The target is an SRCR domain of human SCART1 (scavenger receptor cysteine-rich domain-containing protein).

Target sequence: FRMVNGSSSCEGRVEFQVQGSWAPLCATHWDIADATVLCHQLNCGNAVAAPGGGHFGDGDAAIWPDAFHCEGTESYLWNCPVSTLGAPACAPGNTASAVCS

Starting nanobody, numbered sequentially along the chain: QVQLQESGGGLVQAGGSLRLSCAASGNISSNYNGGWYRQAPGKEREFVASINWGGGTYYADSVKGRFTISRDNAKNTVYLQMNSLKPEDTAVYYCAVLVIDEDDDYDFYLYWGQGTQVTVSS

Predicted structure:
């Protein structure tokens, strides 16, 4: 996982590497608990915000439609349940973002 | 490569039960998230249930309390127990696994099965 297109490596569009390529996550089920796990995983402190709707841009890759359903206390995002596993249908440009502090 | 084979689909009367199996073969570790999806004719594919390698589960609201996802790590198999089946559960059921490569980069690989038909008659 990484955050890109922000003012630092601790904010931006959330992407994860799948099949050798970086893909943005869909924001539909993205929330502050998910962002908190990501911020902790990346040693960026706590999540301040979890903007959707392409706040930090869309990128060039197709949006990965999966949703991670974290409680907020997990060590890694991939420890959280996943609801879509690459199933279709995220609105275009609806990318997930995080702001850590 | 990982290959997925679904089984256990068929025709069942409303109120009945079926158990779907998804056997993963090939070069797979136990580090995967498994899931079940379904697609009815003329509709988009929808999420049914998922299970991570730690056994944490998540269900679509339409199936909570009726369907149970489980896994057998020794057999690399994901199961979906479907109880109290309704005609609206009629669909092709697909399994999917998201495999994490623990080597250097934690790269993820998504694999889909071919699907198994479930038909629930009234």
């Amino acid at each position: 996982f990484r955050m890109v297109n922000g003012s630092s490596s601790c904010e931006g569009r959330v992407e994860f590497q799948v099949q050798g390529s970086w893909a943005p996550l869909c924001a539909t089920h993205w929330d502050i608990a998910d962002a908190t796990v990501l911020c902790h995983q990346l040693n960026c402190g706590n999540a301040v915000a979890a903007p959707g709707g392409g706040h930090f841009g869309d990128g060039d890759a197709a949006i990965w439609p999966d949703a991670f359903h974290c409680e907020g206390t997990e060590s890694y995002l991939w420890n959280c349940p996943v609801s879509t596993l690459g199933a279709p249908a995220c609105a275009p440009g609806n990318t997930a973002s995080a702001v850590c502090s | 490569q990982v290959q997925l084979q679904e089984s256990g689909g068929g025709l069942v009367q409303a109120g009945g039960s079926l158990r779907l199996s998804c056997a993963a073969s090939g070069n797979i570790s136990s580090n995967y998230n498994g899931g079940w999806y379904r697609q009815a004719p003329g509709k988009e594919r929808e999420f049914v249930a998922s299970i991570n390698w730690g056994g944490g589960t998540y269900y679509a609201d339409s199936v909570k309390g009726r369907f149970t996802i489980s896994r057998d790590n020794a057999k690399n198999t994901v199961y979906l127990q479907m109880n109290s089946l309704k005609p609206e559960d009629t669909a092709v059921y697909y399994c999917a696994v998201l495999v994490i490569d623990e080597d250097d980069d934690y790269d993820f690989y998504l694999y889909w099965g071919q699907g198994t038909q479930v038909t629930v008659s009234s």

All structures here are computed, as is every judgment of whether an edit strengthens, weakens or maintains binding; nothing is measured.

## Variant 1: I100L

I100L is predicted to be tolerated, and the starting design remains the current lead. In the binder's CDR3, I100 rests against target W78. Leucine is similar in size and just as hydrophobic, but the model cannot place it reliably, so whether it keeps that contact is uncertain.

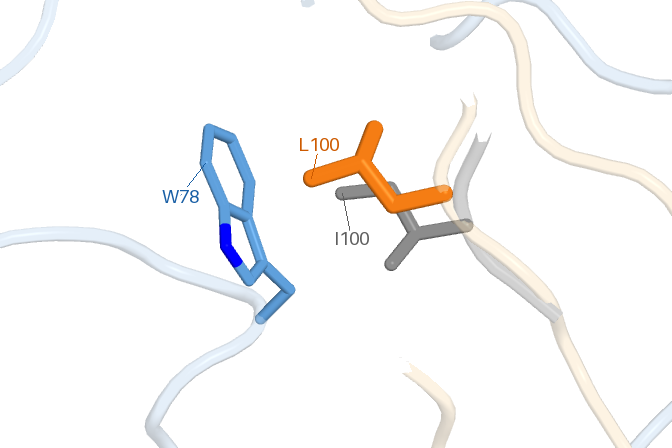
I100L beside target W78, with the old side chain gray, the new one orange and target residues blue. Dashes in these pictures mark polar contacts in a single prediction; the text counts only contacts that most of the models share.

## Variant 2: Y58L/D107A

Y58L/D107A leaves predicted binding about the same and is not kept. In CDR2, leucine preserves the tyrosine's contacts with target H69 and S83 but loses P81. In CDR3, alanine still touches target Q17 but gives up Q19 and the aspartate's hydrogen bonds to the backbone of V18, Q19 and G20. Elsewhere, binder N52 gains target C80, while binder W53 leaves target W78. The lost bonds may contribute little, or other changes may offset them.

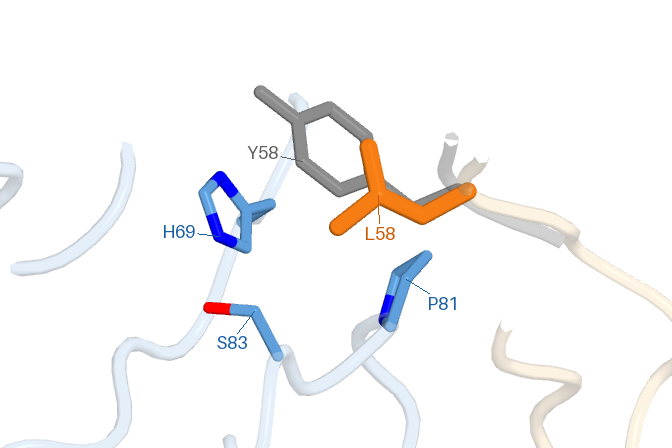
Y58L with target H69, P81 and S83.

## Variant 3: N33I/Y106E

N33I/Y106E is predicted to boost binding and becomes the current lead. In CDR1, N33 only grazes target W78 and V82, whereas isoleucine packs against both. In CDR3, glutamate keeps the tyrosine's contact with W78, although binder L110 loses target L85. A hydrophobic side chain meeting a hydrophobic patch is a plausible source of the gain, but the two edits cannot be credited separately.

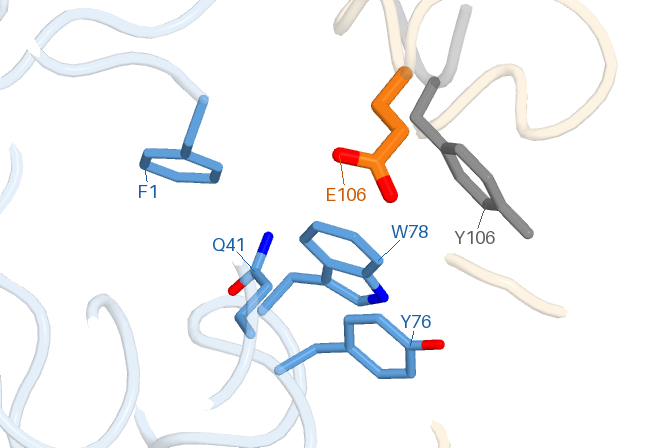
Y106E with target F1, Q41, Y76 and W78.

## Variant 4: L110R

The predicted effect of L110R is positive, making this the current lead. The CDR3 leucine lies against target W64, while arginine forms a salt bridge with target D66. Its long, positively charged side chain reaches an acidic partner that leucine cannot pair with, which probably explains the improvement.

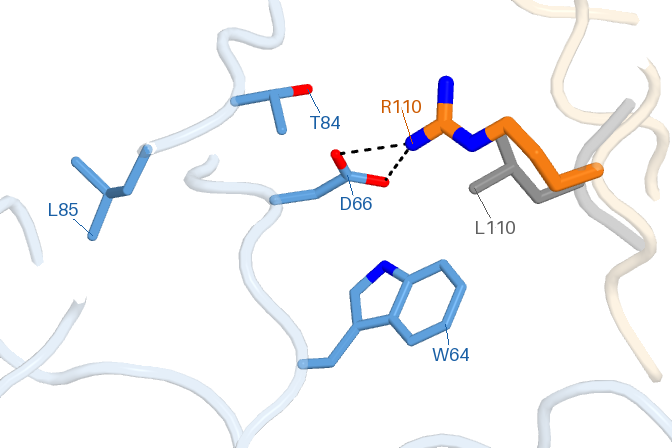
L110R with target W64, D66, T84 and L85.

## Variant 5: E106G/R110L

E106G/R110L is predicted to diminish binding, so the current lead stands. Glycine has no side chain to lay against target W78 and only brushes Q17. Leucine trades the salt bridge to target D66 for contact with W64 and a hydrogen bond from its backbone to Q19. Undoing the previous gain probably hurts, and the glycine may add to the cost.

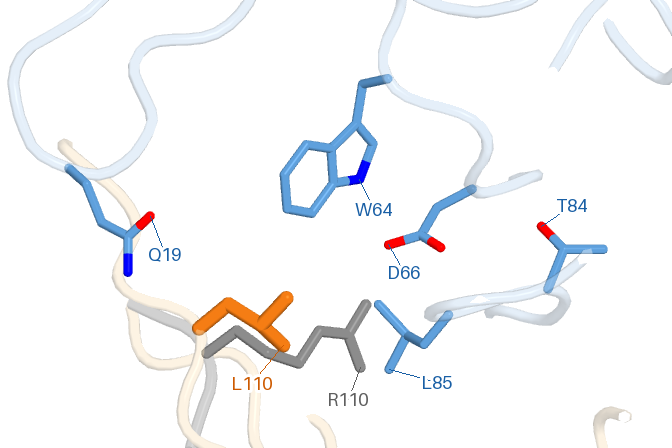
R110L with target Q19, W64, D66, T84 and L85.

## Variant 6: I100F

For I100F, the predicted effect is negative, and the edit is dropped. Phenylalanine meets target W78 just as isoleucine does, and binder D107 even gains a hydrogen bond to the backbone of target V18. These contacts do not explain the decline. Since leucine is tolerated, the site may prefer a smaller, aliphatic side chain.

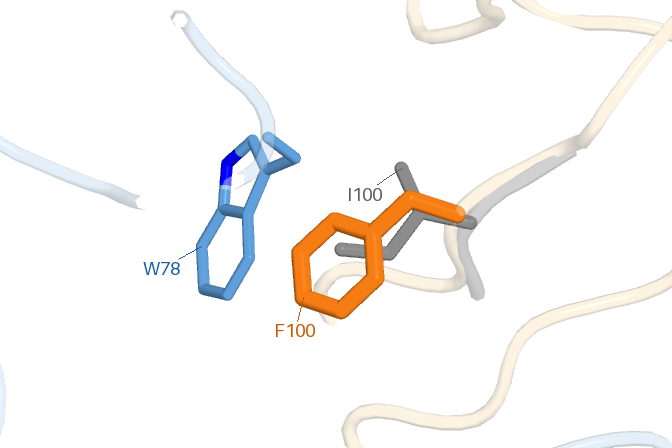
I100F beside target W78.

## Variant 7: I100F/R110V

I100F/R110V is predicted to be damaging and is set aside. Phenylalanine again sits against target W78, while the short, uncharged valine touches target W64 in place of the D66 salt bridge. Because I100F is unfavorable alone, valine's share of the loss is unclear.

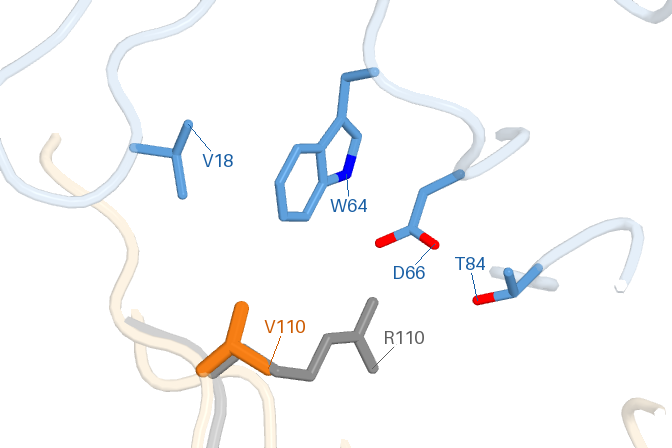
R110V with target V18, W64, D66 and T84.

## Variant 8: S50Y/F108D

S50Y/F108D is predicted to diminish binding sharply, leaving the current lead in place. In CDR2, S50 hydrogen-bonds to the backbone of target V82. In CDR3, F108 nestles among target F1, F16, V18 and W78, while its backbone pairs with that of Q17 and Q19. Neither replacement can be positioned with confidence. Tyrosine may crowd the serine's space, and aspartate would put a charge in a hydrophobic pocket; either could be responsible.

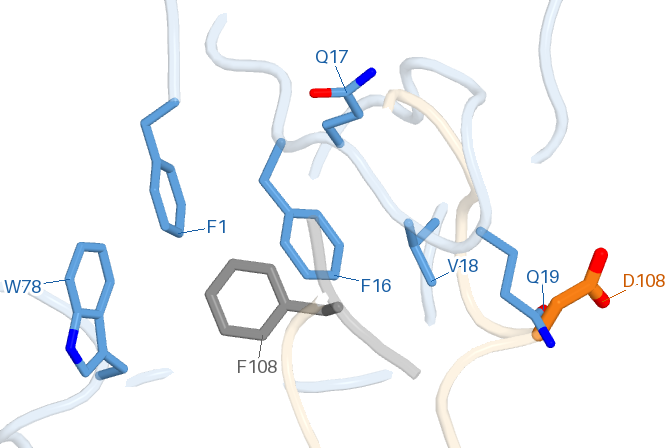
F108D, laid onto the earlier design's pose, with target F1, F16, Q17, V18, Q19 and W78.

## Variant 9: N52K/Y58G

The predicted effect of N52K/Y58G is strongly negative, and neither edit is kept. In the current lead, binder N52 hydrogen-bonds to the backbone of target N79 and C80, and binder Y58 covers target H69, P81, V82 and S83. The model finds no dependable placement for the new residues. Lysine may be too long for such close bonding, and glycine removes an entire packing surface.

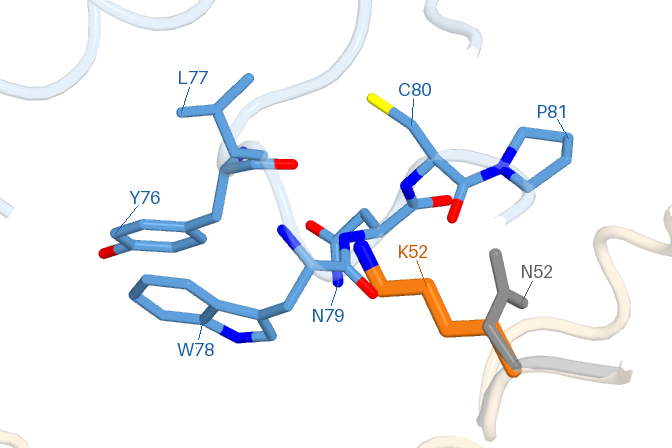
N52K, laid onto the earlier design's pose, with target Y76, L77, W78, N79, C80 and P81.

## Variant 10: N52S/W53S/Y58H

N52S/W53S/Y58H is predicted to be advantageous and takes over as the current lead. S52 keeps the hydrogen bond to the backbone of target N79, loses the one to C80, and fits against N79, C80 and P81. Binder W53 has no consistent contact, and its replacement only skims target W78 and N79. H58 retains target H69 and P81 but releases V82 and S83.

Elsewhere, binder I33 reaches target P81, and binder Y37 and E106 gain hydrogen bonds to the backbone of target T84 and F1, respectively. Binder F47 loses target T84. Smaller side chains may let CDR2 settle closer, though no single edit is isolated.

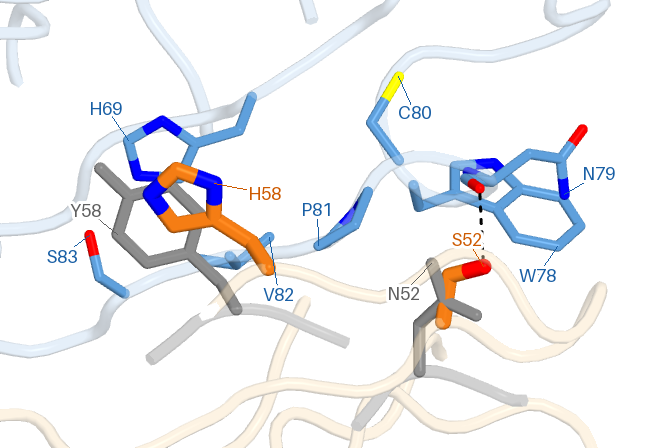
N52S and Y58H with target H69, W78, N79, C80, P81, V82 and S83.

## Variant 11: R110Y

R110Y is predicted to be highly damaging and is discarded. In the current lead, arginine touches target V18 as well as pairing with D66. Tyrosine spreads over target V18, W64, D66 and L85 and hydrogen-bonds to D66, while binder I33 loses target P81. Broader packing and a neutral hydrogen bond apparently cannot replace the charge pair.

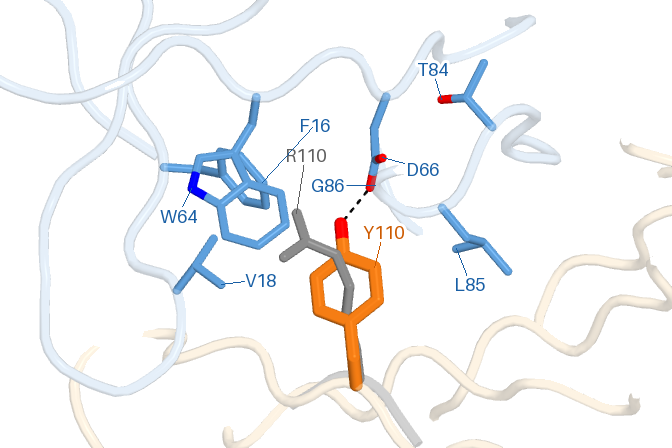
R110Y with target F16, V18, W64, D66, T84, L85 and G86.

## Variant 12: E106P/F108H

E106P/F108H brings a large predicted drop in binding, and the current lead is unchanged. Binder E106 hydrogen-bonds to the backbone of target F1, and F108 fills the hydrophobic pocket beside it. Neither new residue has a reliable modelled position. Proline removes the carboxylate and constrains the loop, while histidine is smaller and more polar than phenylalanine, so both could contribute.

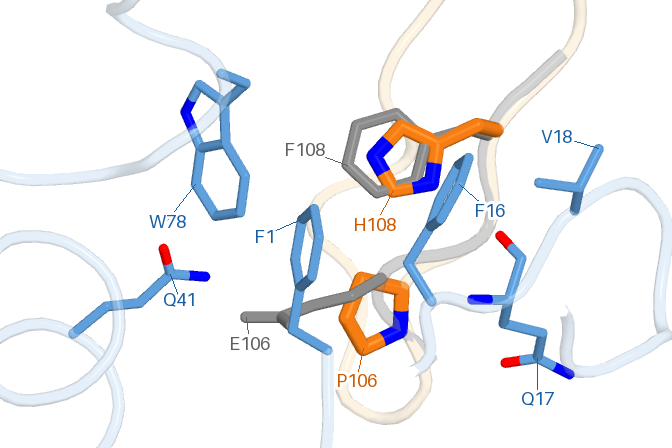
F108H and E106P with target F1, F16, Q17, V18, Q41 and W78.

## Variant 13: R110L

On its own, R110L is predicted to diminish binding greatly, so arginine stays. Leucine again touches target W64 and bonds through its backbone to Q19, but gives up V18 and the D66 salt bridge. Binder I33 and S52 also lose target P81, and binder D107 loses its packing with target Q19. The salt bridge may therefore help seat the whole binder.

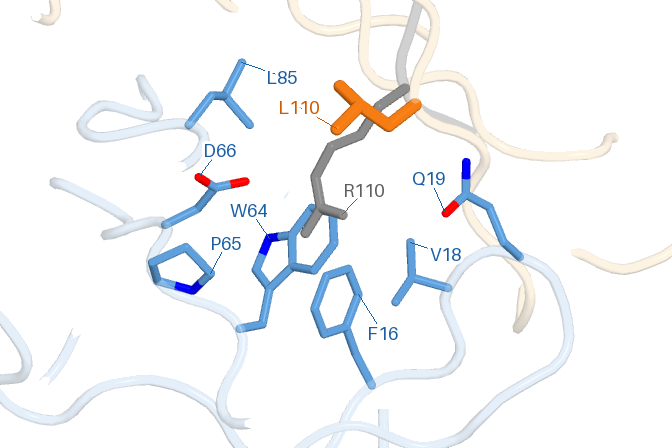
R110L with target F16, V18, Q19, W64, P65, D66 and L85.

## Variant 14: G54H/T57L

G54H/T57L is predicted to boost binding and becomes the current lead. In CDR2, G54 makes no lasting contact, whereas histidine lies against target N79 and hydrogen-bonds to it, a natural match between a polar ring and an amide. L57, like the threonine, hardly reaches target P81. The backbone of binder D105 also gains a hydrogen bond to target Q17. Histidine is the likelier contributor, though it is not tested alone.

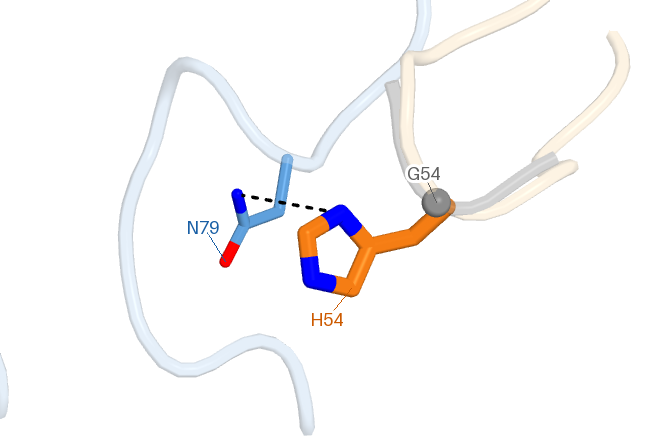
G54H beside target N79.

## Variant 15: I33E/L57I/D104E

I33E/L57I/D104E has a strongly negative predicted effect and is not carried forward. Binder I33 contacts target W78, P81 and V82, but glutamate keeps only V82. Position 57 still just brushes target P81, and position 104 in CDR3 loses its faint contact with target Q17.

In the framework, Y37 loses a hydrogen bond to target T84, and both Y37 and R45 lose target L85. Binder E44 newly touches target A87, and binder R110 bonds to target T84. The charge introduced on the hydrophobic patch is the most plausible cause, though the other edits may matter.

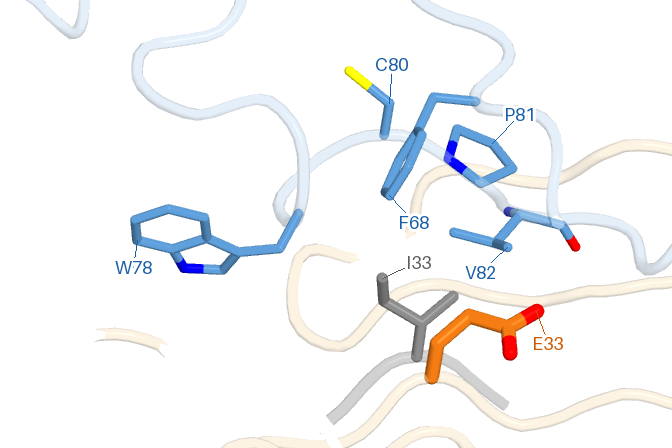
I33E with target F68, W78, C80, P81 and V82.

## Variant 16: F108V/Y109F

F108V/Y109F is predicted to be severely damaging and is dropped. Valine keeps only target W78, losing F1, F16, Q17, V18 and the backbone pairing with Q17 and Q19. Its CDR3 neighbor F109 touches target Q19 as the tyrosine does. Binder D105 and D107 lose their contacts with target Q17, and binder E106 its bond to target F1. Binder H58 gains a hydrogen bond to target H69, and binder R110 touches target T84. Valine seems too small to fill the pocket and hold the loop, although it is not isolated here.

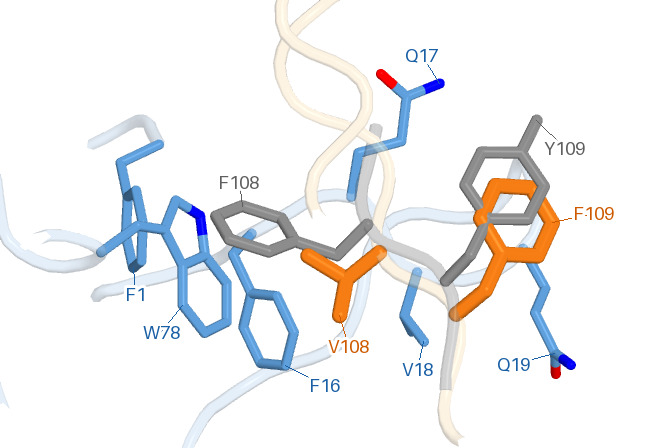
F108V and Y109F with target F1, F16, Q17, V18, Q19 and W78.

## The final design

Variant 14 is the best design overall, carrying N33I/N52S/W53S/G54H/T57L/Y58H/Y106E/L110R. Its predicted binding is far better than that of the starting nanobody, and its modelled interface is moderately confident.

Final sequence: QVQLQESGGGLVQAGGSLRLSCAASGNISSNYIGGWYRQAPGKEREFVASISSHGGLHYADSVKGRFTISRDNAKNTVYLQMNSLKPEDTAVYYCAVLVIDEDDDEDFYRYWGQGTQVTVSS

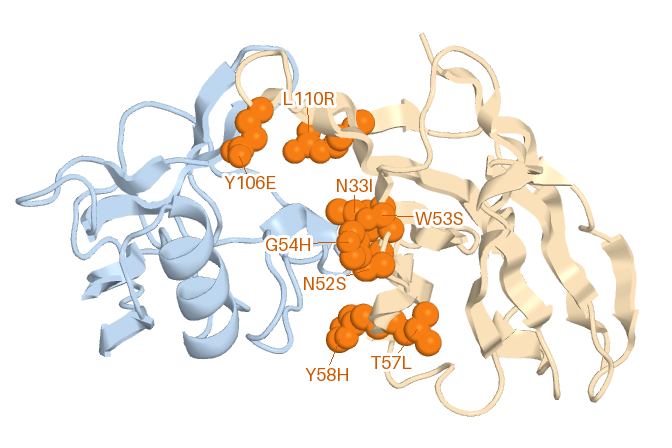
The whole final complex, with the target pale blue, the binder pale orange and side chains that differ from the start as orange spheres.

## What the target wants

The predictions most clearly favor a long, positive side chain at binder position 110, paired with target D66. Leucine and tyrosine both do worse than arginine. They also favor phenylalanine at 108, filling the pocket of target F1, F16, V18 and W78. Every variant with a smaller or more polar residue there fares much worse, although each carries a second edit.

Around target W78, P81 and V82, the predictions favor aliphatic residues at binder positions 33 and 100, avoiding a negative charge at 33 or phenylalanine at 100. Along target N79 to P81, they favor small polar residues at 50 and 52 with histidines at 54 and 58, though this evidence comes from combined edits. Bulky replacements at 50 or 52 and glycine at 58 appear only in much poorer variants. Glutamate at 106, which reaches the backbone of target F1, accompanies better predictions than glycine or proline. Framework residues Y37, R45, F47 and W112 complete the modelled interface along target S83 to L85, but their preferences remain untested.